# Reshaping an antibody's grip on a PqqD family protein

The target is a bacterial PqqD family protein: MMKQDKYNFVLYIPEITHKQYRLNDEGKVILDLGLNPMKKLMGKLVNRQPISDIELDELSSSAWLNINGERSILDLARIQSEKTGDDIDESVRRIVQFIRYISKRGWIKFKGYKKN

The starting antibody Fv: VH: QVQLQQSDAELVKPGASVKISCKASGYTKKMSGFHWAKQKPEQGLEWIGYILTSFGAAKYNEKFKGKATLTADKSSSTAYMQLNSLTSEDSAVYFCKRNEKDHWGQGTTLTVSS VL: DIQMTQSPASLSVSVGETVTITCRASENINNNLAWYQQKQGKSPQLLVYAASNLADGVPSRFSGSGSGTQYSLKINSLQSEDFGSYYCQHRAQFPVTFGGGTRLEIK

A model of the two together, with the target as the first chain:
């Protein structure tokens, strides 16, 4: 077999671990990154305020809010495809890209995978 | 200004279900949703959940999972909250609200009596 | 979940006095705190958002302050129309929980 992992990544079920998020007045998700000692130190060294939050765009915000520890990545893509009218393959690509982005930053974990 | 009009007071029997509506009128932003809160007589406010109208994404207070179901109809700018398996503990005023600076709905009184 | 401890639970004061109501969060909420006033039989109304910003139309005798886990609402020169209940609410994460409330009674 080309790959030992039988699990297709889109069948994985994400769960939010970064609970420090809020909504702005437009319903977009604001992720609060906080300030740790290293970020504060680097801000002082370059005489700039460190980045303390990130606003997600509309599609990313809806994807984030649809993460509930029960929906797979594919479920998230189907929801987005239905609402945008985009082809499912395009929605899968966008959702996978988003999930990898937030996973790399440690803002989600995977509970397992969804069997048919 | 955004106005929130909630459905009328309900008097229902234990074990029944009820669906409360909250209609937004006036200017509304496309990416918006509705919060819901419960207030029992002579008691404080309790957050139930939030629903994003355009994508149906909902977040619930764990206490209300299974009790409340949030839905929305973007075309009518209306959010709905269904409460199931009603008991006297569900007798309360229920409020809807959009964004932090928007006014609250007027409240919907639910009375569950035998 | 972030717990909000609001005090006092009730307070009886005279018109013209200065009142302070406090909320303590169980963890840092980074000024993501709102204060609401609720008159009996009415919906809550926003007084303060983001810890210290007065909502439109709120009299200047109201002010919010604090940071981190400690927040206060101050009412200077209390007026008779200020009676009612007051609630803080954090919005730092879901669930967005309320403080237990403060009933303000005018003598």
């Amino acid at each position: 077999m080309m790959k030992q992992d039988k699990y297709n990544f889109v069948l994985y079920i994400p769960e939010i671990t970064h609970k420090q998020y809020r909504l702005n007045d437009e319903g977009k998700v604001i992720l609060d990154l906080g300030l740790n000692p290293m970020k504060k130190l680097m801000g002082k060294l370059v005489n700039r305020q460190p980045i303390s939050d990130i606003e997600l765009d509309e599609l990313s915000s809806s994807a984030w809010l649809n993460i509930n520890g029960e929906r797979s990545i594919l479920d998230l893509a189907r929801i987005q495809s239905e609402k945008t009218g985009d082809d499912i393959d395009e929605s899968v690509r966008r959702i996978v890209q988003f999930i990898r982005y937030i996973s790399k930053r440690g803002w989600i974990k995977f509970k397992g995978y969804k069997k048919n | 200004q955004v106005q929130l009009q909630q459905s009328d007071a309900e008097l229902v029997k234990p074990g029944a279900s009820v669906k409360i509506s909250c209609k937004a009128s006036g200017y509304t932003k496309k990416m918006s949703g509705f919060h819901w809160a419960k207030q029992k007589p002579e008691q404080g406010l309790e957050w139930i959940g939030y629903i994003l109208t355009s994508f149906g994404a909902a977040k619930y207070n764990e206490k209300f999972k299974g009790k409340a179901t949030l839905t929305a109809d973007k075309s009518s700018s209306t959010a709905y909250m269904q409460l199931n398996s009603l008991t006297s503990e569900d007798s309360a005023v229920y409020f809807c609200k959009r964004n932090e600076k928007d006014h609250w709905g007027q409240g919907t009184t639910l009375t569950v009596s035998s | 979940d972030i717990q909000m401890t609001q005090s006092p639970a009730s307070l009886s004061v005279s018109v013209g006095e200065t009142v302070t109501i406090t909320c303590r969060a169980s963890e840092n909420i980074n000024n993501n705190l709102a204060w609401y006033q609720q008159k009996q039989g009415k919906s809550p109304q926003l007084l303060v958002y983001a810890a210290s910003n007065l909502a439109d139309g709120v009299p200047s005798r109201f002010s919010g302050s604090g940071s981190g886990t400690q927040y206060s609402l101050k009412i200077n020169s209390l007026q008779s129309e200020d009676f009612g209940s007051y609630y803080c609410q954090h919005r730092a994460q879901f669930p967005v929980t309320f403080g237990g409330g403060t009933r303000l009674e005018i003598k």

Every structure and binding change here is computed rather than measured. Numbering is sequential along each chain. Binder residues carry VH or VL, and all others are the target's.

The site joins a strand and acidic loop (Tyr21 to Gly27) to a helical face (Glu58 to Asn66). Initially, CDR-H1 and CDR-H3 meet the loop, CDR-H2 covers the helix, and VL touches the strand. Each round modifies the best design so far, the parent.

## Round 1: VH Ser54Gln + VH Lys59Val

In the model, does this pair tighten or loosen the complex?

Result: It loosens the modelled complex.

In CDR-H2, valine keeps the lysine's contact with Leu65 but cannot replace its hydrogen bond to the Ile67 backbone. Glutamine only grazes Glu58, apparently offering little in return.

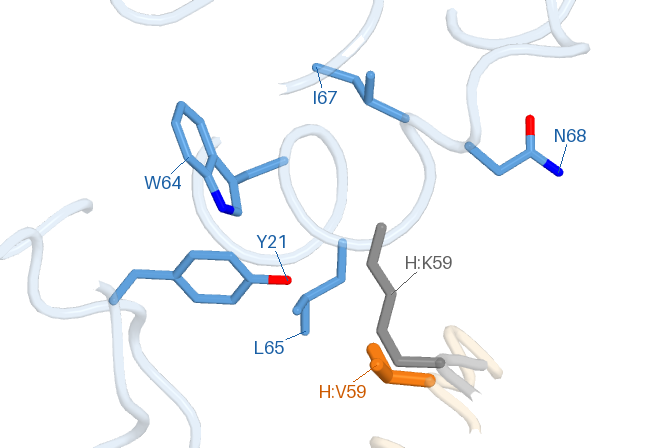
VH Lys59Val, old side chain gray and new orange, with target residues including Leu65 and Ile67 in blue. Throughout, dashed lines are the polar contacts of just the one model drawn; the text counts only contacts that most of the models share.

## Round 2: VH Gly56Val + VL Phe94Tyr

Can these substitutions be made without losing predicted binding?

Result: No, binding is expected to drop.

Valine, like glycine, only brushes Asn66. The CDR-L3 tyrosine keeps Tyr21 and trades Leu23 for Arg22. The binder shifts, gaining a salt bridge to Arg22 but losing packing by VH Met31 and VH Leu52.

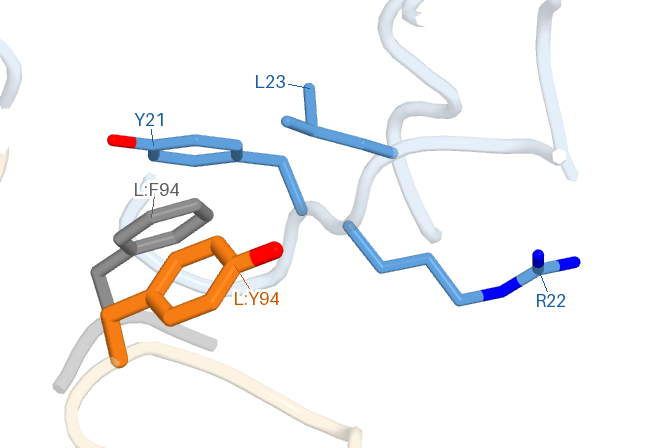
VL Phe94Tyr beside Tyr21, Arg22 and Leu23.

## Round 3: VH Tyr50Gln + VH Lys59Leu

What is the predicted effect on complex formation?

Result: It is predicted to be strongly disfavoured.

The parent's tyrosine rests against Leu23, and its lysine bonds to the Ile67 backbone. The variant cannot be placed reliably, so its contacts are unknown.

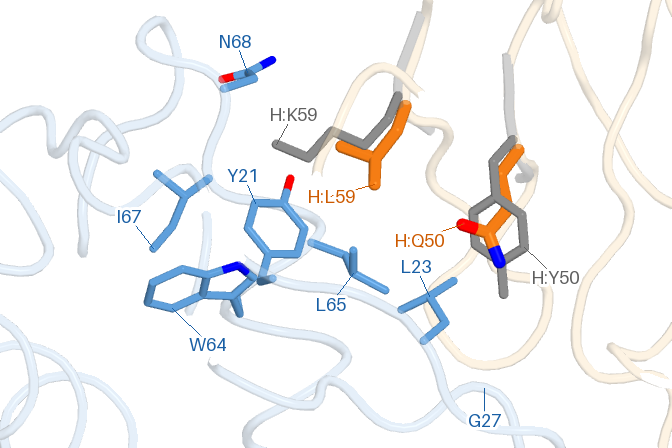
VH Tyr50Gln + VH Lys59Leu overlaid on the parent's pose, near Leu23, Leu65 and Ile67.

## Round 4: VH Met31Lys + VH Ser54Arg

Suppose both are introduced. Is binding predicted to drop?

Result: No, it is predicted to rise, and this becomes the parent.

Where serine only grazed Lys83, arginine forms a salt bridge with Glu58. The CDR-H1 lysine keeps methionine's Glu58 contact but not Gly27. Positive charge plausibly suits this acidic patch, though neither substitution is tested alone.

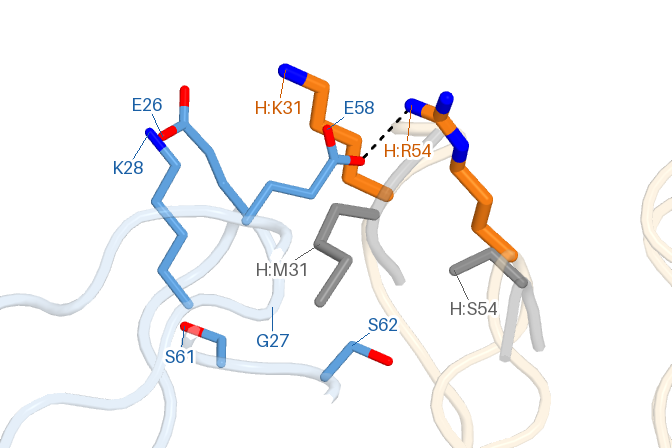
VH Met31Lys + VH Ser54Arg near Glu26, Gly27 and Glu58.

## Round 5: VH Lys31Arg + VL Phe94Tyr

This pair would impair recognition in the model. True?

Result: True, predicted recognition is badly impaired.

The parent's lysine meets Glu58, and its phenylalanine meets Tyr21 and Leu23. Both substitutions are conservative, yet no trustworthy pose emerges to explain the loss.

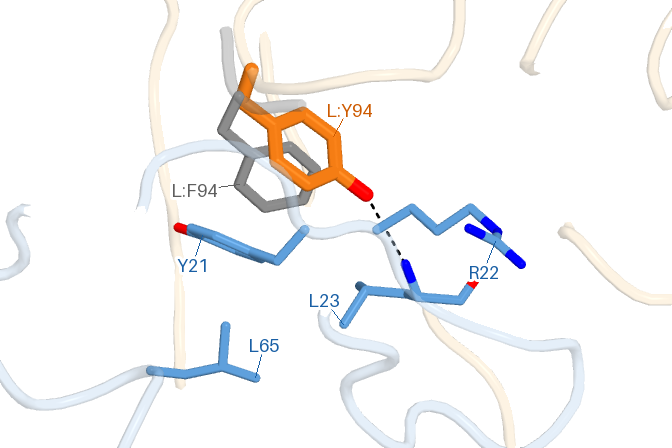
VL Phe94Tyr with Tyr21, Arg22, Leu23 and Leu65.

## Round 6: VH Lys29Arg + VL Phe94Ile

Do these substitutions improve predicted binding?

Result: No, predicted binding is worse.

Arginine loses the lysine's faint touch on Asp25. Isoleucine holds Tyr21 but not Leu23, and the hydrogen bond to Asp25 from VH Asn99 gives way to one from VH Glu100. No single cause stands out.

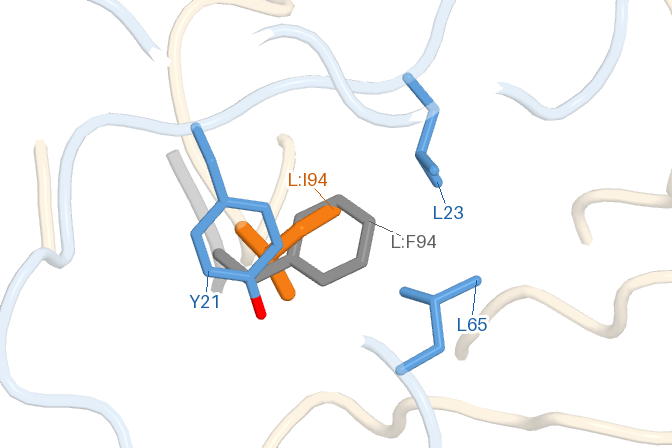
VL Phe94Ile with Tyr21, Leu23 and Leu65.

## Round 7: VH Lys31Phe + VL Ala92Val

Does the modelled complex tighten or loosen?

Result: It loosens greatly in the model.

Phenylalanine removes a positive charge beside Glu58, while valine adds bulk where alanine skims Gln20 and Tyr21. Either could matter, but the variant's pose is too uncertain to tell.

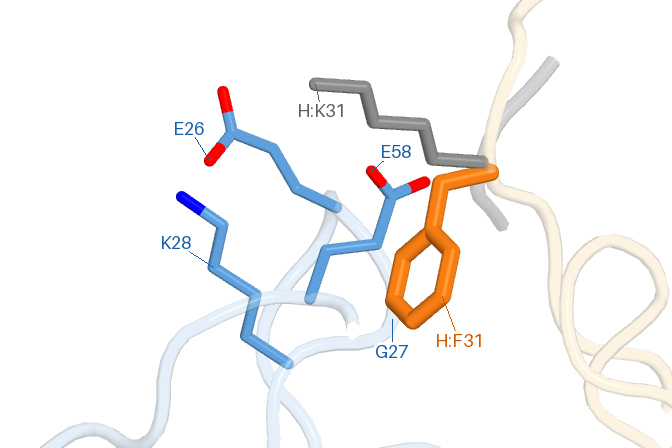
VH Lys31Phe overlaid on the parent's pose, near Glu26 and Glu58.

## Round 8: VH Ser32Leu

Can this substitution be made without losing predicted binding?

Result: Yes, binding is expected to improve, and it is carried forward.

Serine only skims the acidic loop. Leucine lies against Glu26, Gly27, Lys28 and Glu58, and its backbone hydrogen-bonds to that of Glu26. It seems to anchor CDR-H1, since VH Lys30 gains a salt bridge to Glu58 and VH Lys31 a bond to the Asp25 backbone.

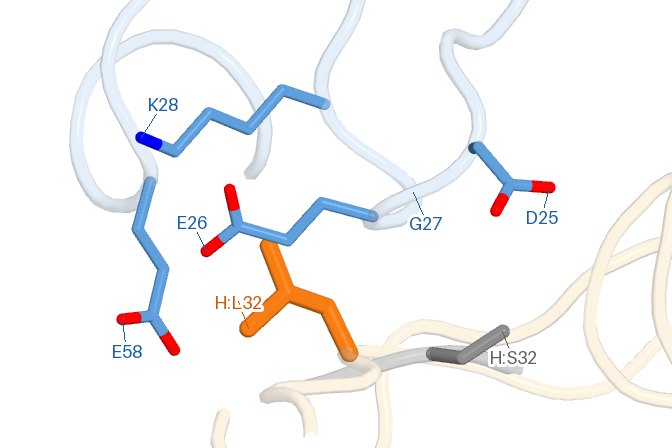
VH Ser32Leu among Glu26, Gly27, Lys28 and Glu58.

## Round 9: VH Tyr50Ile + VL Asn32Tyr

How is complex formation predicted to respond?

Result: It is strongly disfavoured in the prediction.

The new CDR-L1 tyrosine hydrogen-bonds to Arg22, which asparagine now only brushes. Isoleucine keeps Leu23 but loses Leu65 and the bond to the Gly27 backbone, and CDR-H1 sheds contacts too. These losses appear to dominate.

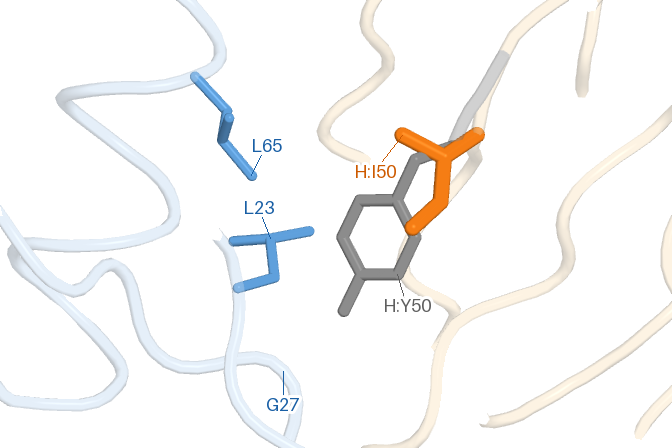
VH Tyr50Ile with Leu23, Gly27 and Leu65.

## Round 10: VH Leu32Trp + VH Tyr50Asp

With both in place, is binding predicted to drop?

Result: Yes, it is predicted to drop sharply.

No dependable pose is found. Tryptophan may be too large for leucine's place between loop and helix, and aspartate would put charge against hydrophobic Leu23 and Leu65.

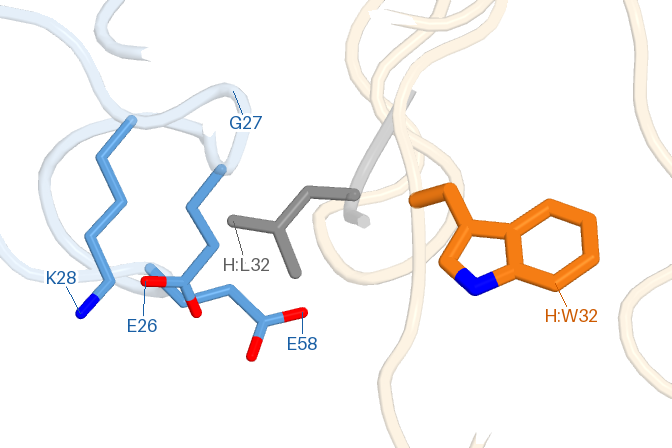
VH Leu32Trp overlaid on the parent's pose, near Glu26, Lys28 and Glu58.

## Round 11: VH Phe55Leu + VL Phe94Leu

These substitutions would impair modelled recognition. True?

Result: Not true; predicted recognition improves, making this the parent.

The VH leucine keeps Glu58, Leu59 and Ser62 while releasing Lys83 and Thr84. The VL leucine keeps Tyr21 and releases Leu23. Elsewhere, VH Tyr50 settles against Gly27 and VH Glu100 gains a backbone bond to Asp25. Smaller side chains may allow closer seating, but their contributions cannot be separated.

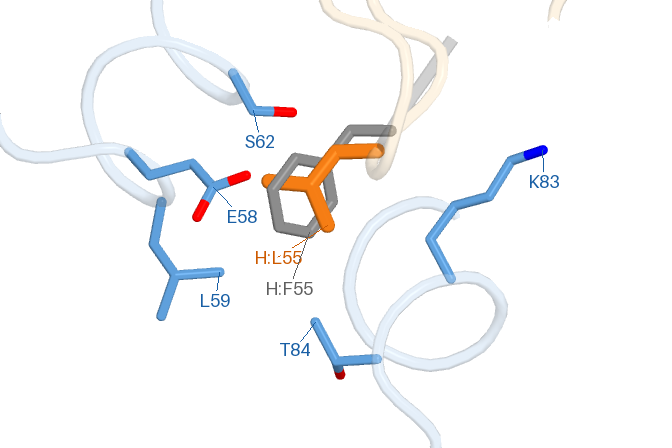
VH Phe55Leu with Glu58, Leu59, Ser62, Lys83 and Thr84.

## Round 12: VH Leu52Asp + VL Arg91Lys

Does this pair make predicted binding better?

Result: No, predicted binding is far worse.

Aspartate abandons leucine's packing against Ser61, Ser62 and Leu65, and VH Tyr50 loses Gly27. Lysine, like arginine, hardly reaches Arg22, so the lost hydrophobic contact is the likelier cause.

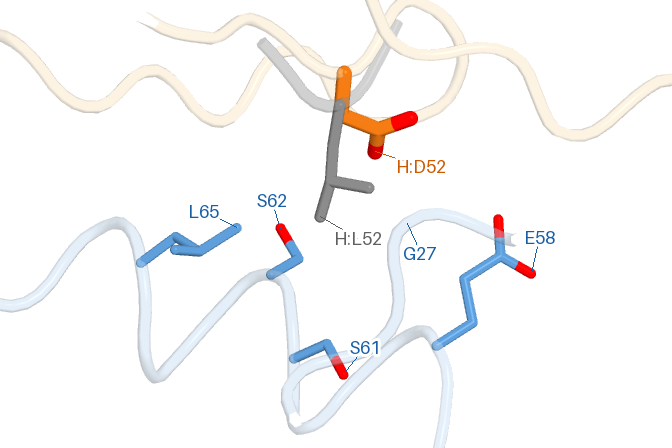
VH Leu52Asp facing Ser61, Ser62 and Leu65.

## Round 13: VH Lys31Arg + VL Ala92Gly

In the model, do these tighten or loosen the complex?

Result: The modelled complex loosens markedly.

The parent's lysine now holds Asp25 through a salt bridge and a hydrogen bond. Arginine keeps neither, suggesting that charge alone is insufficient. Glycine gives up a faint Arg22 contact and may make CDR-L3 more flexible.

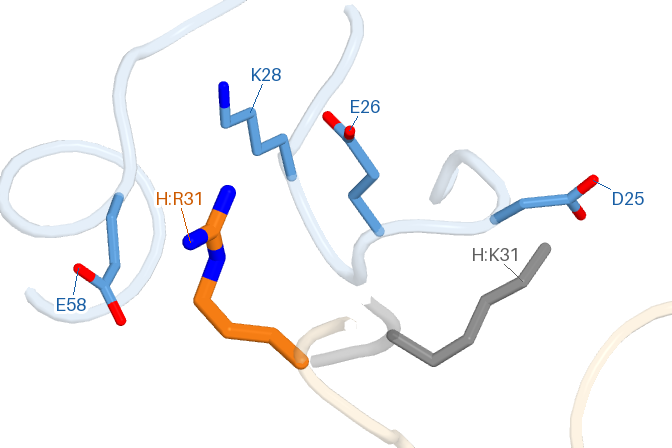
VH Lys31Arg near Asp25, Glu26 and Glu58.

## Round 14: VH Leu32Phe + VH Leu55Ile

Can both go in at no cost to predicted binding?

Result: No, binding is expected to fall steeply.

Of leucine's contacts, phenylalanine retains only packing with Glu26. Isoleucine keeps Ser62 but exchanges Glu58 and Leu59 for Lys83. Both remain hydrophobic, which points to shape as the problem.

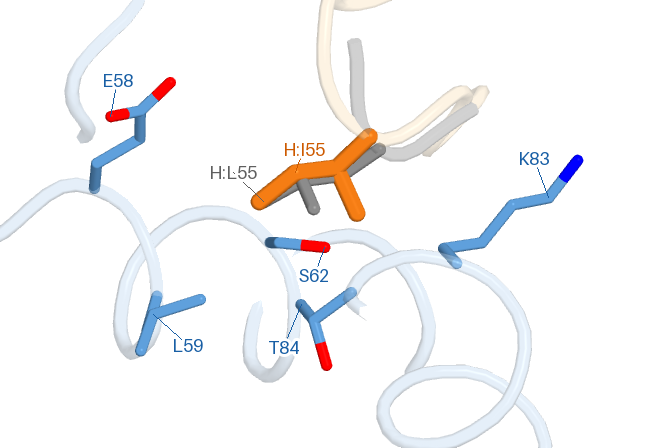
VH Leu55Ile with Glu58, Leu59, Ser62 and Lys83.

## Round 15: VH Tyr50Arg + VH Glu100Asp

What does the model predict for complex formation?

Result: It is predicted to be heavily disfavoured.

The variant has no reliable placement. Aspartate could in principle keep the glutamate's backbone bond to Asp25, so suspicion falls on putting charged arginine between Leu23 and Leu65.

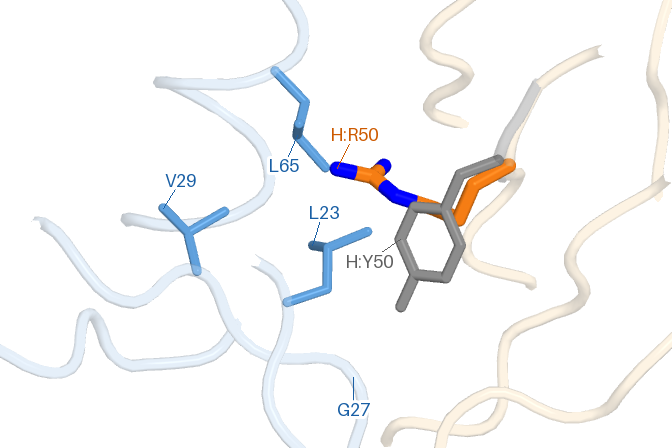
VH Tyr50Arg overlaid on the parent's pose, near Leu23, Gly27 and Leu65.

## Round 16: VH Leu32Ser + VL Ala92Val

Assume this pair is introduced. Is binding predicted to drop?

Result: Yes, a large drop is predicted.

Serine again only skims the loop, and VH Lys31 loses Asp25. Valine makes the same faint contacts as alanine. Together with round 8, this suggests that leucine supports its neighbours.

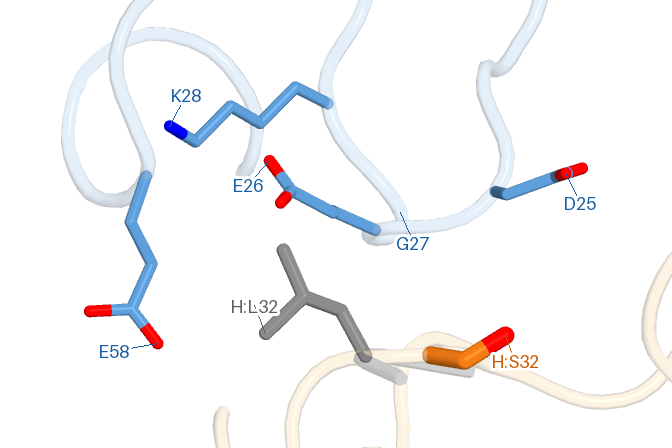
VH Leu32Ser near Asp25, Glu26, Gly27 and Glu58.

## Round 17: VL Arg91Gln

This substitution would impair modelled recognition. True?

Result: Not true; predicted recognition stays about level, and the parent is kept.

Arginine only brushes Arg22, and glutamine brushes Arg22 and Leu23. The charge at this CDR-L3 position seems dispensable.

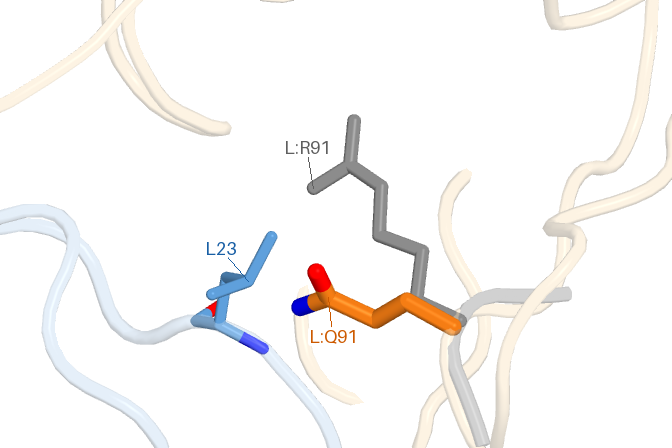
VL Arg91Gln beside Leu23.

## Round 18: VH Lys101Ala

Does this substitution improve predicted binding?

Result: No, predicted binding stays about the same, and the parent remains.

Alanine loses the CDR-H3 lysine's packing and backbone bond with Asp25, and VH Glu100 loses its bond too. The contacts do not explain why this costs so little.

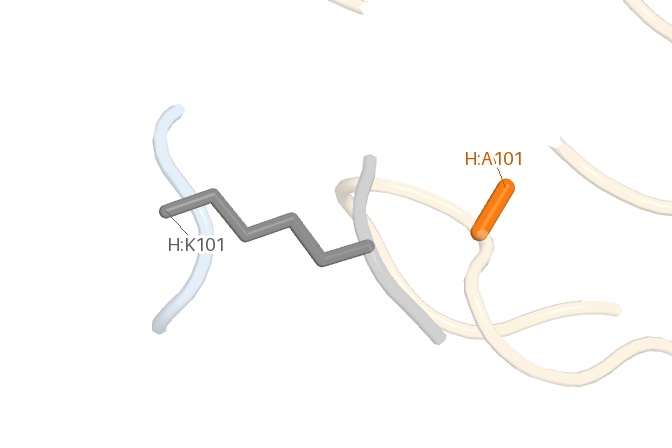
VH Lys101Ala, with the parent overlaid on the new pose and no target residue close enough to draw.

## What this target wants

The best design comes from round 11 and carries VH Met31Lys + VH Ser32Leu + VH Ser54Arg + VH Phe55Leu + VL Phe94Leu. Its interface is modelled with confidence, and its predicted binding is far better than at the start.

Its sequence: VH: QVQLQQSDAELVKPGASVKISCKASGYTKKKLGFHWAKQKPEQGLEWIGYILTRLGAAKYNEKFKGKATLTADKSSSTAYMQLNSLTSEDSAVYFCKRNEKDHWGQGTTLTVSS VL: DIQMTQSPASLSVSVGETVTITCRASENINNNLAWYQQKQGKSPQLLVYAASNLADGVPSRFSGSGSGTQYSLKINSLQSEDFGSYYCQHRAQLPVTFGGGTRLEIK

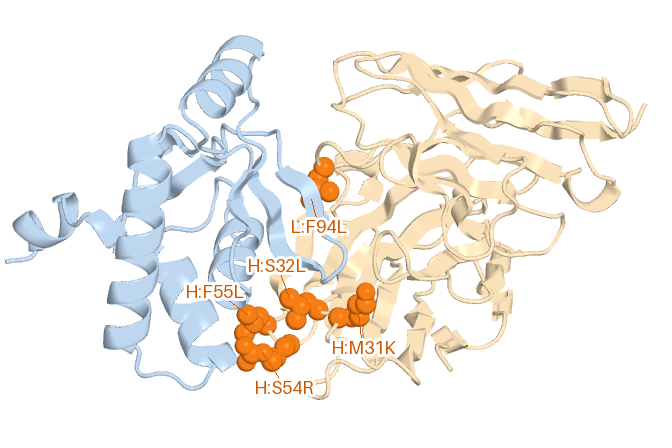
The final complex, target pale blue and binder pale orange, with side chains changed from the start as orange spheres.

The predictions favour leucine at VH 32, spanning the acidic loop and Glu58, the only gain traced to a single substitution. Around it they favour positive charge, with VH Lys30 and VH Arg54 facing Glu58 and VH Lys31 facing Asp25.

Along the helix they favour VH Leu52 and VH Leu55 for packing, VH Lys59 for bonds to the target backbone, and VH Tyr50 to link Leu23, Gly27 and Leu65. VL Leu94 covers Tyr21, while VL 91 and VH 101 tolerate change.

The warnings come from paired substitutions, so they are less certain. The predictions argue against replacing VH Tyr50, putting an aromatic ring or serine at VH 32, or placing an acid at VH 52. Even arginine for VH Lys31 appears only in variants predicted to bind far worse, so fit seems to matter alongside charge.